A helical minibinder against the ribosomal silencing factor RsfS

The binder covered a surface of Dethiosulfovibrio RsfS where strands and loops meet a helical stretch rich in aromatic side chains. The structures and binding effects described here came from computation rather than measurement.

Target: MEYSKQADSVAKAVSDKRGNDVTIMDVREGSTIAEEFVVVTANSDVHMKTLCEAASDALEDLGVSHTVEGQTSSMWRLIDAGYLLVHVFSSRGREFYDLERIWGDHPHIKLENKD

Starting binder, the initial lead: QDEEEDEEDYRRYLRRLAALMFRVLDLIGSVDLEDEEIIERLEEIYEEIMELIAETENEEILEDAYDALEYIEWLIRKIRRRIRAREREEEEDD

Backbone model:
């Protein structure tokens, strides 16, 4: 596994809170702003907040400094942990900010959705 | 007929906005560009979105456009923080 402990922990945390289409992307050779992305889709604004809290809690447990952005957006929340970026999207946001178009050919792992 | 033209205008604006965001995402994937150049190009795209905002009264397009501006503003802030960090290191080496 070449993904960081931070990325793995966040991905598990949002998956445990029923985040959809949870994906870890290695963007080290294809991004100027980060080395890894974790991307997840939420079902509602309340779910977006829950996923953001889960991601933030996972980073706090690891002692990783981060900020949260996008408080006014209906499409995205972003947790900026330096070299790791966590995008929590609505379904509309996932399509609009289509990160997989740019980085879909880079190494990635999609976590299995649970019922 | 007016409803059909409104729907076609909506789709044109949505495609235009999507193309601008494609360029934004392409820029953050352009690992060969200097940070300052990336900021200049992001600022150009920001202005193009502002022009789109001025051309329409469609509330859905406007909401998406302002959302995109907020994302671009965050990108610029993140890159500027990296530039300032490099400048501080250079001063300390003197």
């Amino acid at each position: 596994m070449e993904y960081s402990k931070q990325a793995d922990s966040v991905a598990k945390a949002v998956s445990d809170k029923r985040g959809n289409d949870v994906t870890i992307m290695d963007v080290r050779e294809g991004s100027t702003i980060a080395e890894e992305f974790v991307v997840v889709t939420a079902n509602s604004d309340v779910h977006m907040k829950t996923l953001c809290e889960a991601a933030s809690d996972a980073l706090e447990d690891l002692g990783v400094s981060h900020t949260v952005e996008g408080q006014t957006s209906s499409m995205w929340r972003l947790i900026d942990a330096g070299y790791l970026l966590v995008h929590v999207f609505s379904s509309r946001g996932r399509e609009f900010y289509d990160l997989e178009r740019i980085w879909g050919d880079h190494p990635h792992i999609k976590l299995e959705n649970k019922d | 007929q007016d409803e059909e033209e409104d729907e076609e205008d909506y789709r044109r604006y949505l495609r235009r906005l999507a193309a601008l965001m494609f360029r934004v995402l392409d820029l953050i994937g352009s690992v060969d560009l200097e940070d300052e150049e990336i900021i200049e190009r992001l600022e150009e795209i920001y202005e193009e979105i502002m022009e789109l905002i001025a051309e329409t009264e469609n509330e859905e397009i406007l909401e998406d456009a302002y959302d995109a501006l907020e994302y671009i503003e965050w990108l610029i802030r993140k890159i500027r923080r990296r530039i300032r960090a490099r400048e501080r290191e250079e001063e300390e080496d003197d």

The first design combined D67E and E70A in binder helix 3. D67 had touched target S73, M75 and Y97, and E70 target T72 and W76, both partly through hydrogen bonds. The pair seemed to leave predicted affinity far lower. No reliable pose emerged, and neither edit could be blamed alone.

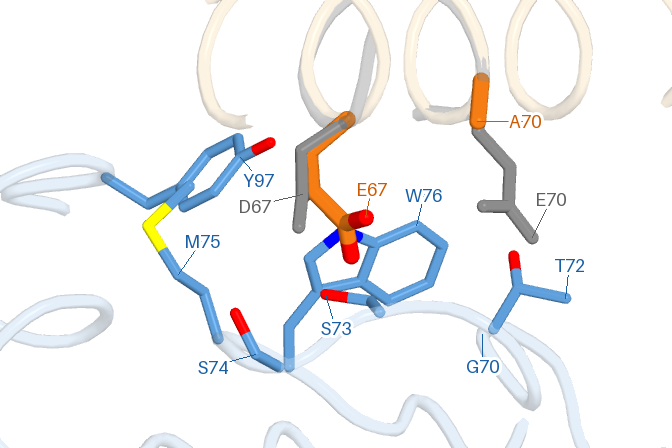
D67E and E70A laid onto the earlier pose near target T72, S73 and W76, with old side chains gray, new ones orange and target residues blue. These views use one predicted model apiece and draw its polar contacts as dashes; some don't hold up in repeat predictions, and the text doesn't count them.

Next came S30D and R81L. Binder S30 had grazed target T32, while R81 formed a salt bridge with target D80. Binding was expected to be on par with the current lead, which stayed. Neither replacement made steady contact, suggesting that this bridge was dispensable.

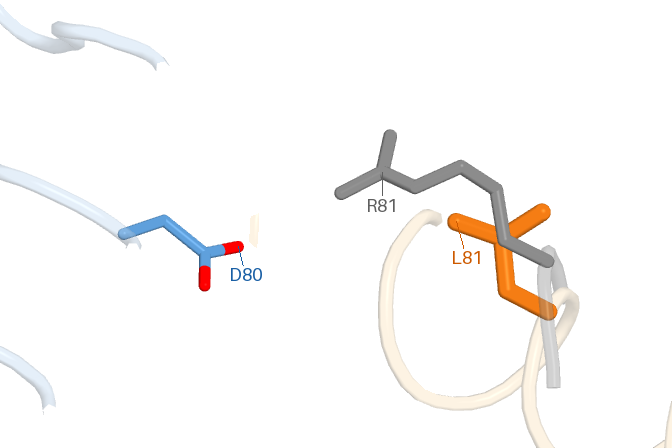
R81L beside target D80.

I28L was paired with R81Y, again replacing the bridging arginine. Binder I28 had lain against target I33 and W103, its backbone hydrogen-bonded to T32. In the model, this variant performed about as well as the current lead and was not kept. L28 retained the packing without those bonds, and Y81 found no partner. A new bond from binder D35 to target T32 may have compensated.

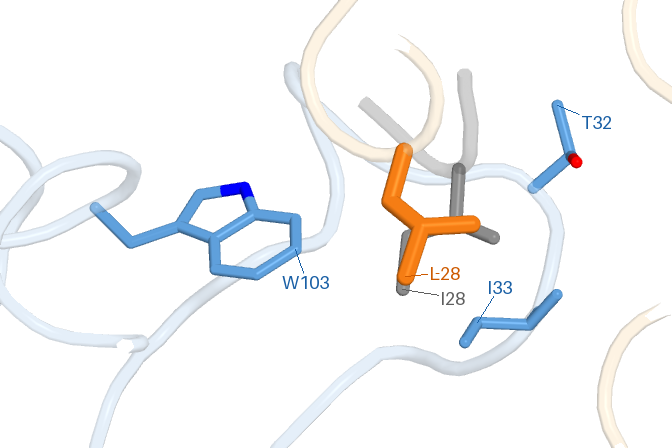
I28L near target T32, I33 and W103.

D67L, made alone, replaced the aspartate bonded to target S73 and Y97. Computed affinity fell sharply, and no dependable pose remained. Leucine's side chain cannot form hydrogen bonds and was probably too bulky and greasy for this site.

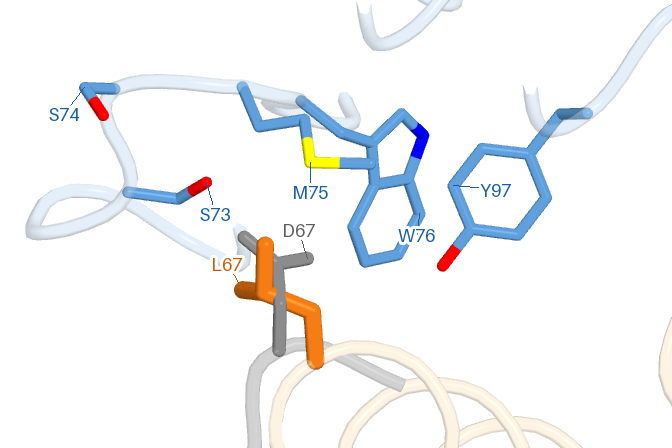
D67L near target S73, M75 and Y97.

K78E reversed a charge. Binder K78 had rested on target I33, formed a salt bridge with D80 and bonded to the G82 backbone. The variant was predicted to bind far more weakly than the current lead. Its placement was uncertain, but glutamate would presumably repel target D80 and could not donate the backbone bond.

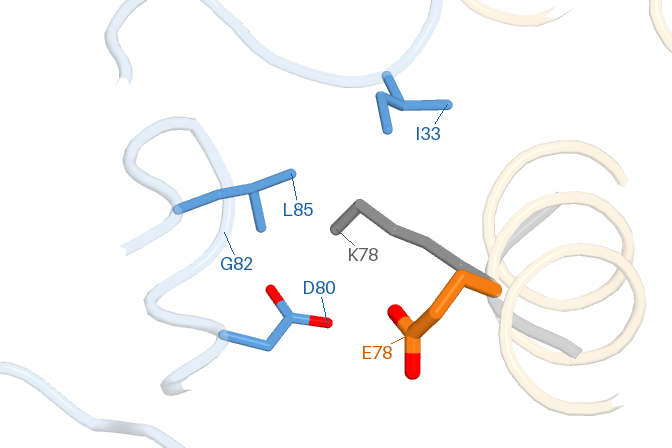
K78E laid onto the earlier pose near target I33, D80 and G82.

In helix 1, L17E accompanied L27N. Binder L17 had leaned on target F96, whereas L27 had no steady partner. Against the target, this design was modelled as performing worse, and it lacked a trustworthy pose. Losing hydrophobic cover on F96 was one possible cause, a disturbed binder helix another.

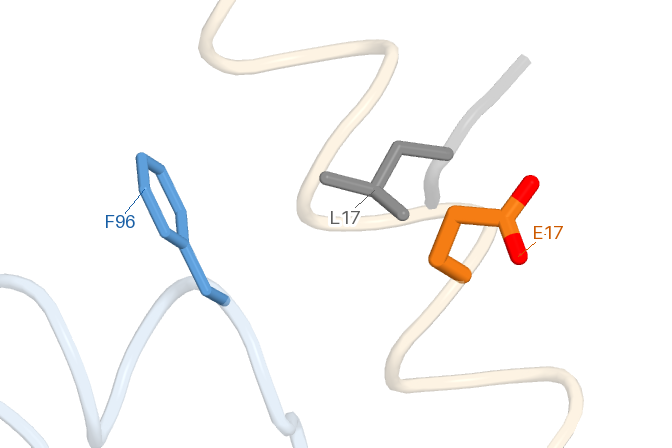
L17E beside target F96.

A18E lengthened a binder residue that had made no lasting target contact. It appeared to raise predicted affinity, and the design became the current lead. E18 reached target F96, probably using its methylene groups, while binder F22 gained contact with target I102. The added packing plausibly explained the gain.

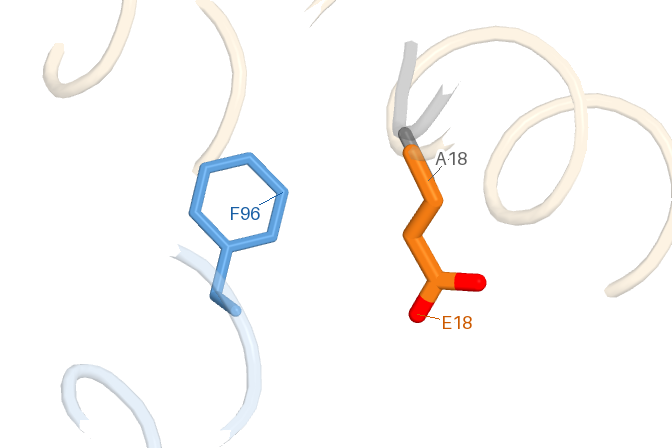
A18E beside target F96.

I79F and R82G followed. Binder I79 had touched target I33, and R82 had packed against T32 and bonded to its backbone. Expected binding matched the current lead, so neither edit was retained. F79 still met target I33 and G82 lost contact. New contacts from binder D35 and D64 may have offset this and other losses around the target loop.

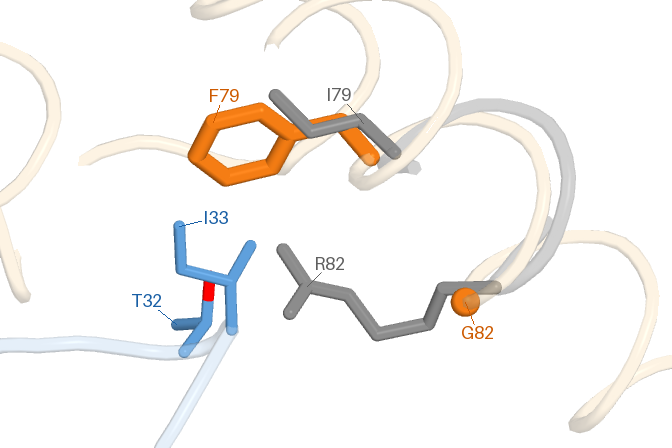
I79F and R82G near target T32 and I33.

Another design joined L25W with I79R. Binder L25 had nestled among target Y97, L99 and I102, and I79 against I33. Its predicted performance was far below the current lead's. W25 additionally reached target W103, while R79 exchanged its packing for a hydrogen bond to T32. Crowding by tryptophan or a charge at a hydrophobic contact could each have outweighed these additions.

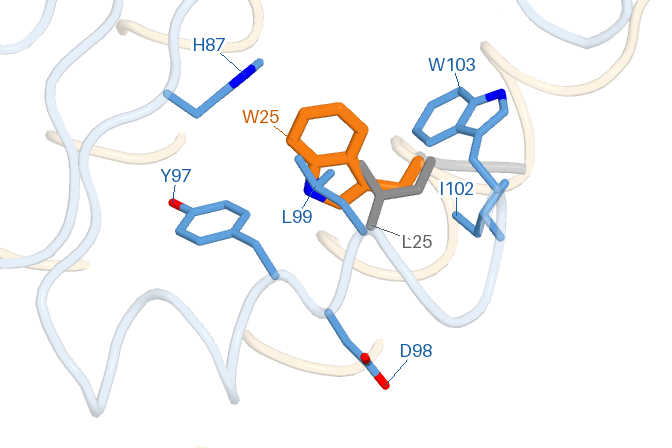
L25W among target Y97, L99, I102 and W103.

I28V and D67S shortened two binder side chains, the first lying on target I33 and W103, the second bonded to S73 and Y97. Computed affinity rose, and both edits entered the current lead. V28 preserved its predecessor's contacts. S67 kept a bond to target S73 and made new ones to W76, and binder L14 reached target F96. A small polar residue may have suited position 67 better than glutamate or leucine, although serine's share of the gain was not isolated.

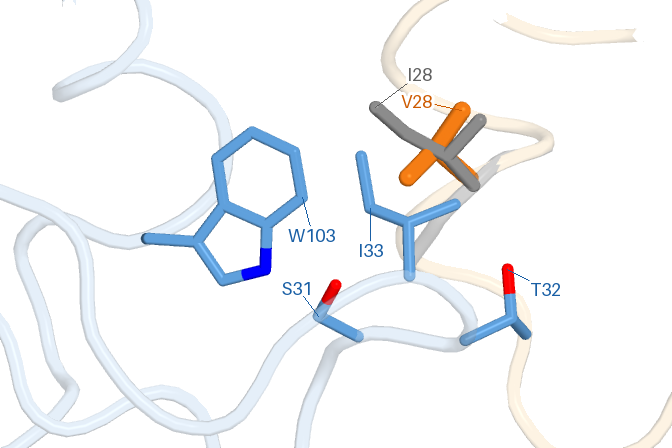
I28V near target T32, I33 and W103.

D64K was tried with E70N. Binder D64 had touched target M75 and paired with R92, while E70 engaged T72 and W76. The variant was expected to bind much more weakly than the current lead. No pose could be trusted. Lysine facing target R92 suggested repulsion, though the shorter N70 might also have contributed.

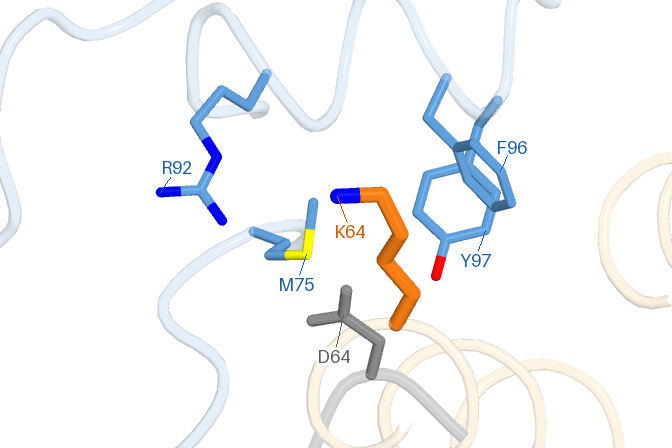
D64K near target M75 and R92.

G29A came with E60Q. Binder G29 had only brushed target G30 and W103, and E60 had no steady contact. Against the target, this variant was predicted to outperform the current lead, and replaced it. A29 and binder L25 now packed against target W103, while Q60 skimmed R92. Alanine may have filled a gap and steadied the helix, but the edits were not tested separately.

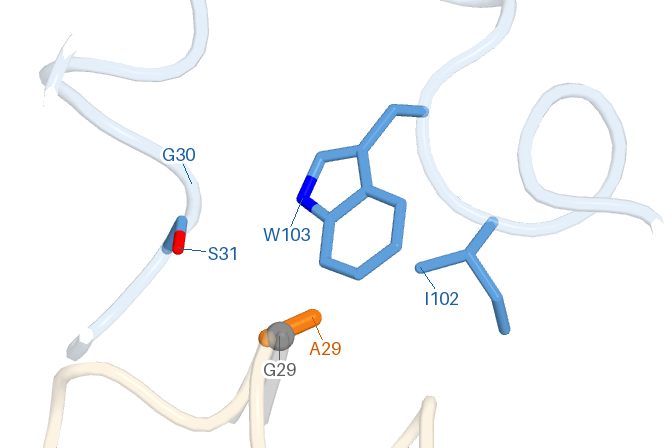
G29A near target G30 and W103.

E70G and Y71M altered adjacent binder residues. E70 had contacted target G70, T72 and W76. Y71 had sat among W76, H87 and Y97, hydrogen-bonding to H87. Together the edits left modelled affinity far lower. The glycine made no steady contact and methionine kept only target W76. Lost packing and hydrogen bonds probably mattered, as might glycine's loosening of the helix.

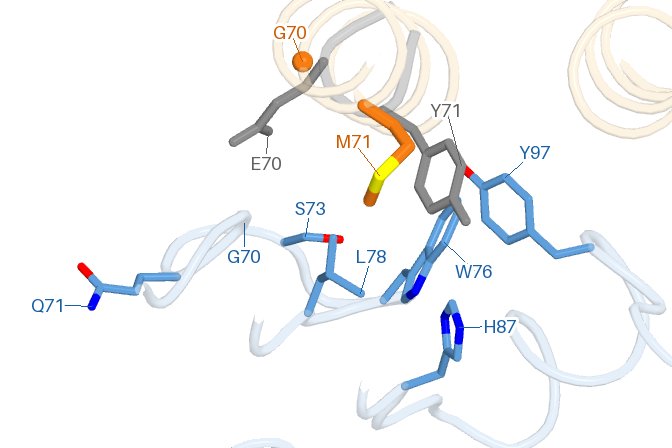
E70G and Y71M near target W76, H87 and Y97.

L25I changed the shape of a binder side chain touching target Y97, L99, I102 and W103. Binding was predicted to be weaker than the current lead's. Isoleucine missed Y97 but kept the others. Since it matches leucine in size, branching nearer the backbone probably spoiled the fit.

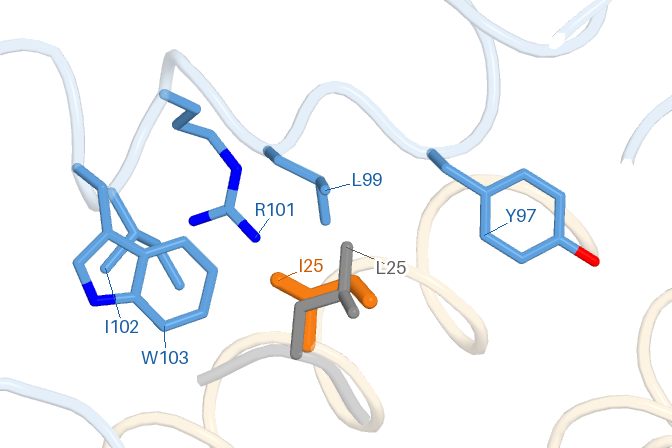
L25I among target Y97, L99, I102 and W103.

D26E and E63D preserved charge at binder positions that had merely grazed target I102 and S74, respectively. The variant's computed performance was level with the current lead, which stayed. E26 still skimmed target I102 and D63 lost contact, consistent with both positions being peripheral.

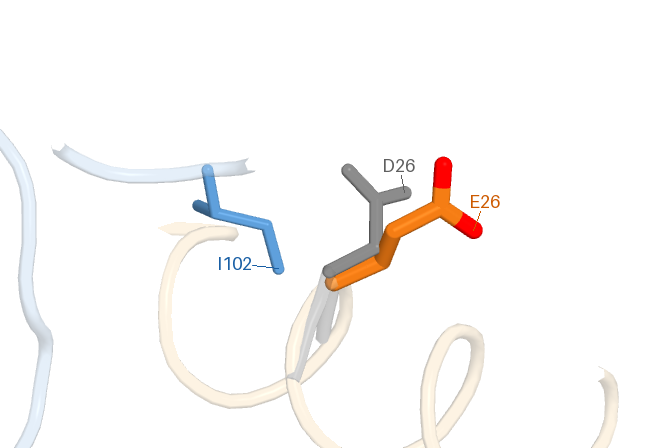
D26E beside target I102.

Y71M was then combined with W74F. Binder Y71 had engaged target W76, H87 and Y97, while W74 spanned I33, E69, L78, D80 and L85. Predicted affinity dropped steeply. M71 lost target H87, and F74 no longer reached I33. Both poorly scoring designs containing methionine at position 71 had lost the H87 bond, which cast suspicion on that edit without isolating it.

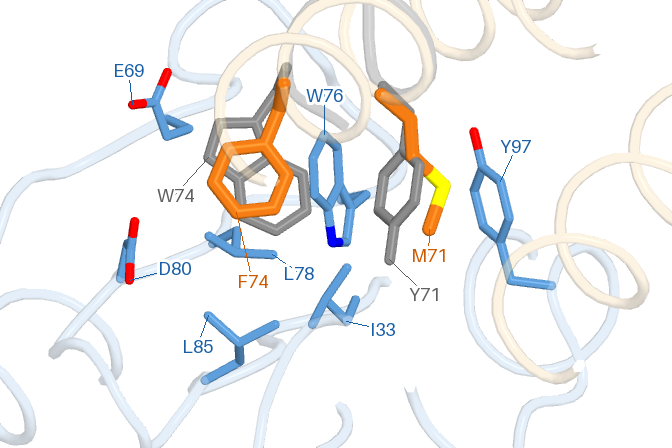
Y71M and W74F near target I33, W76, L78 and Y97.

The best design overall carried A18E, I28V, G29A, E60Q and D67S. It was predicted to bind far better than the start, with a confidently modelled interface.

Final binder: QDEEEDEEDYRRYLRRLEALMFRVLDLVASVDLEDEEIIERLEEIYEEIMELIAETENEQILEDAYSALEYIEWLIRKIRRRIRAREREEEEDD

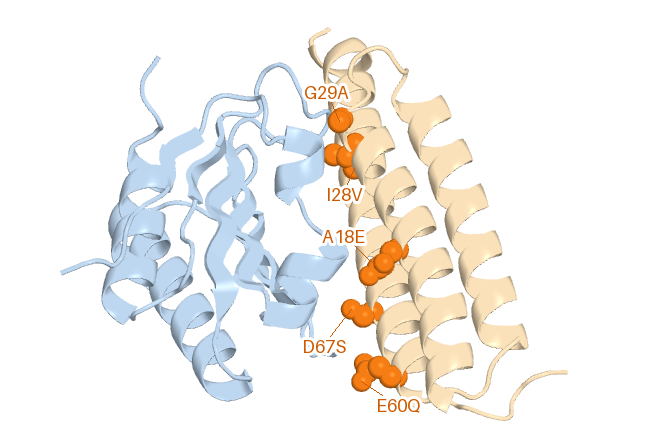
The final complex, with the target pale blue, the binder pale orange and side chains differing from the start as orange spheres.

The predictions favored close packing from binder helix 1 onto the target's helical patch, with L17 and E18 against F96, leucine at 25 among Y97, L99, I102 and W103, and compact V28 and A29 beside W103. In binder helix 3, they favored a small polar residue at 67, glutamate at 70, and the large aromatics Y71 and W74 over the target's strands. Binder K78 opposite target D80 and binder D64 opposite target R92 supplied complementary charges, whereas R81 appeared replaceable. The predictions argued most directly against an acid at 78, leucine at 67 and isoleucine at 25. Paired edits also cautioned against a positive charge at 64 or 79, tryptophan at 25, an acid at 17, and smaller side chains at 70, 71 or 74.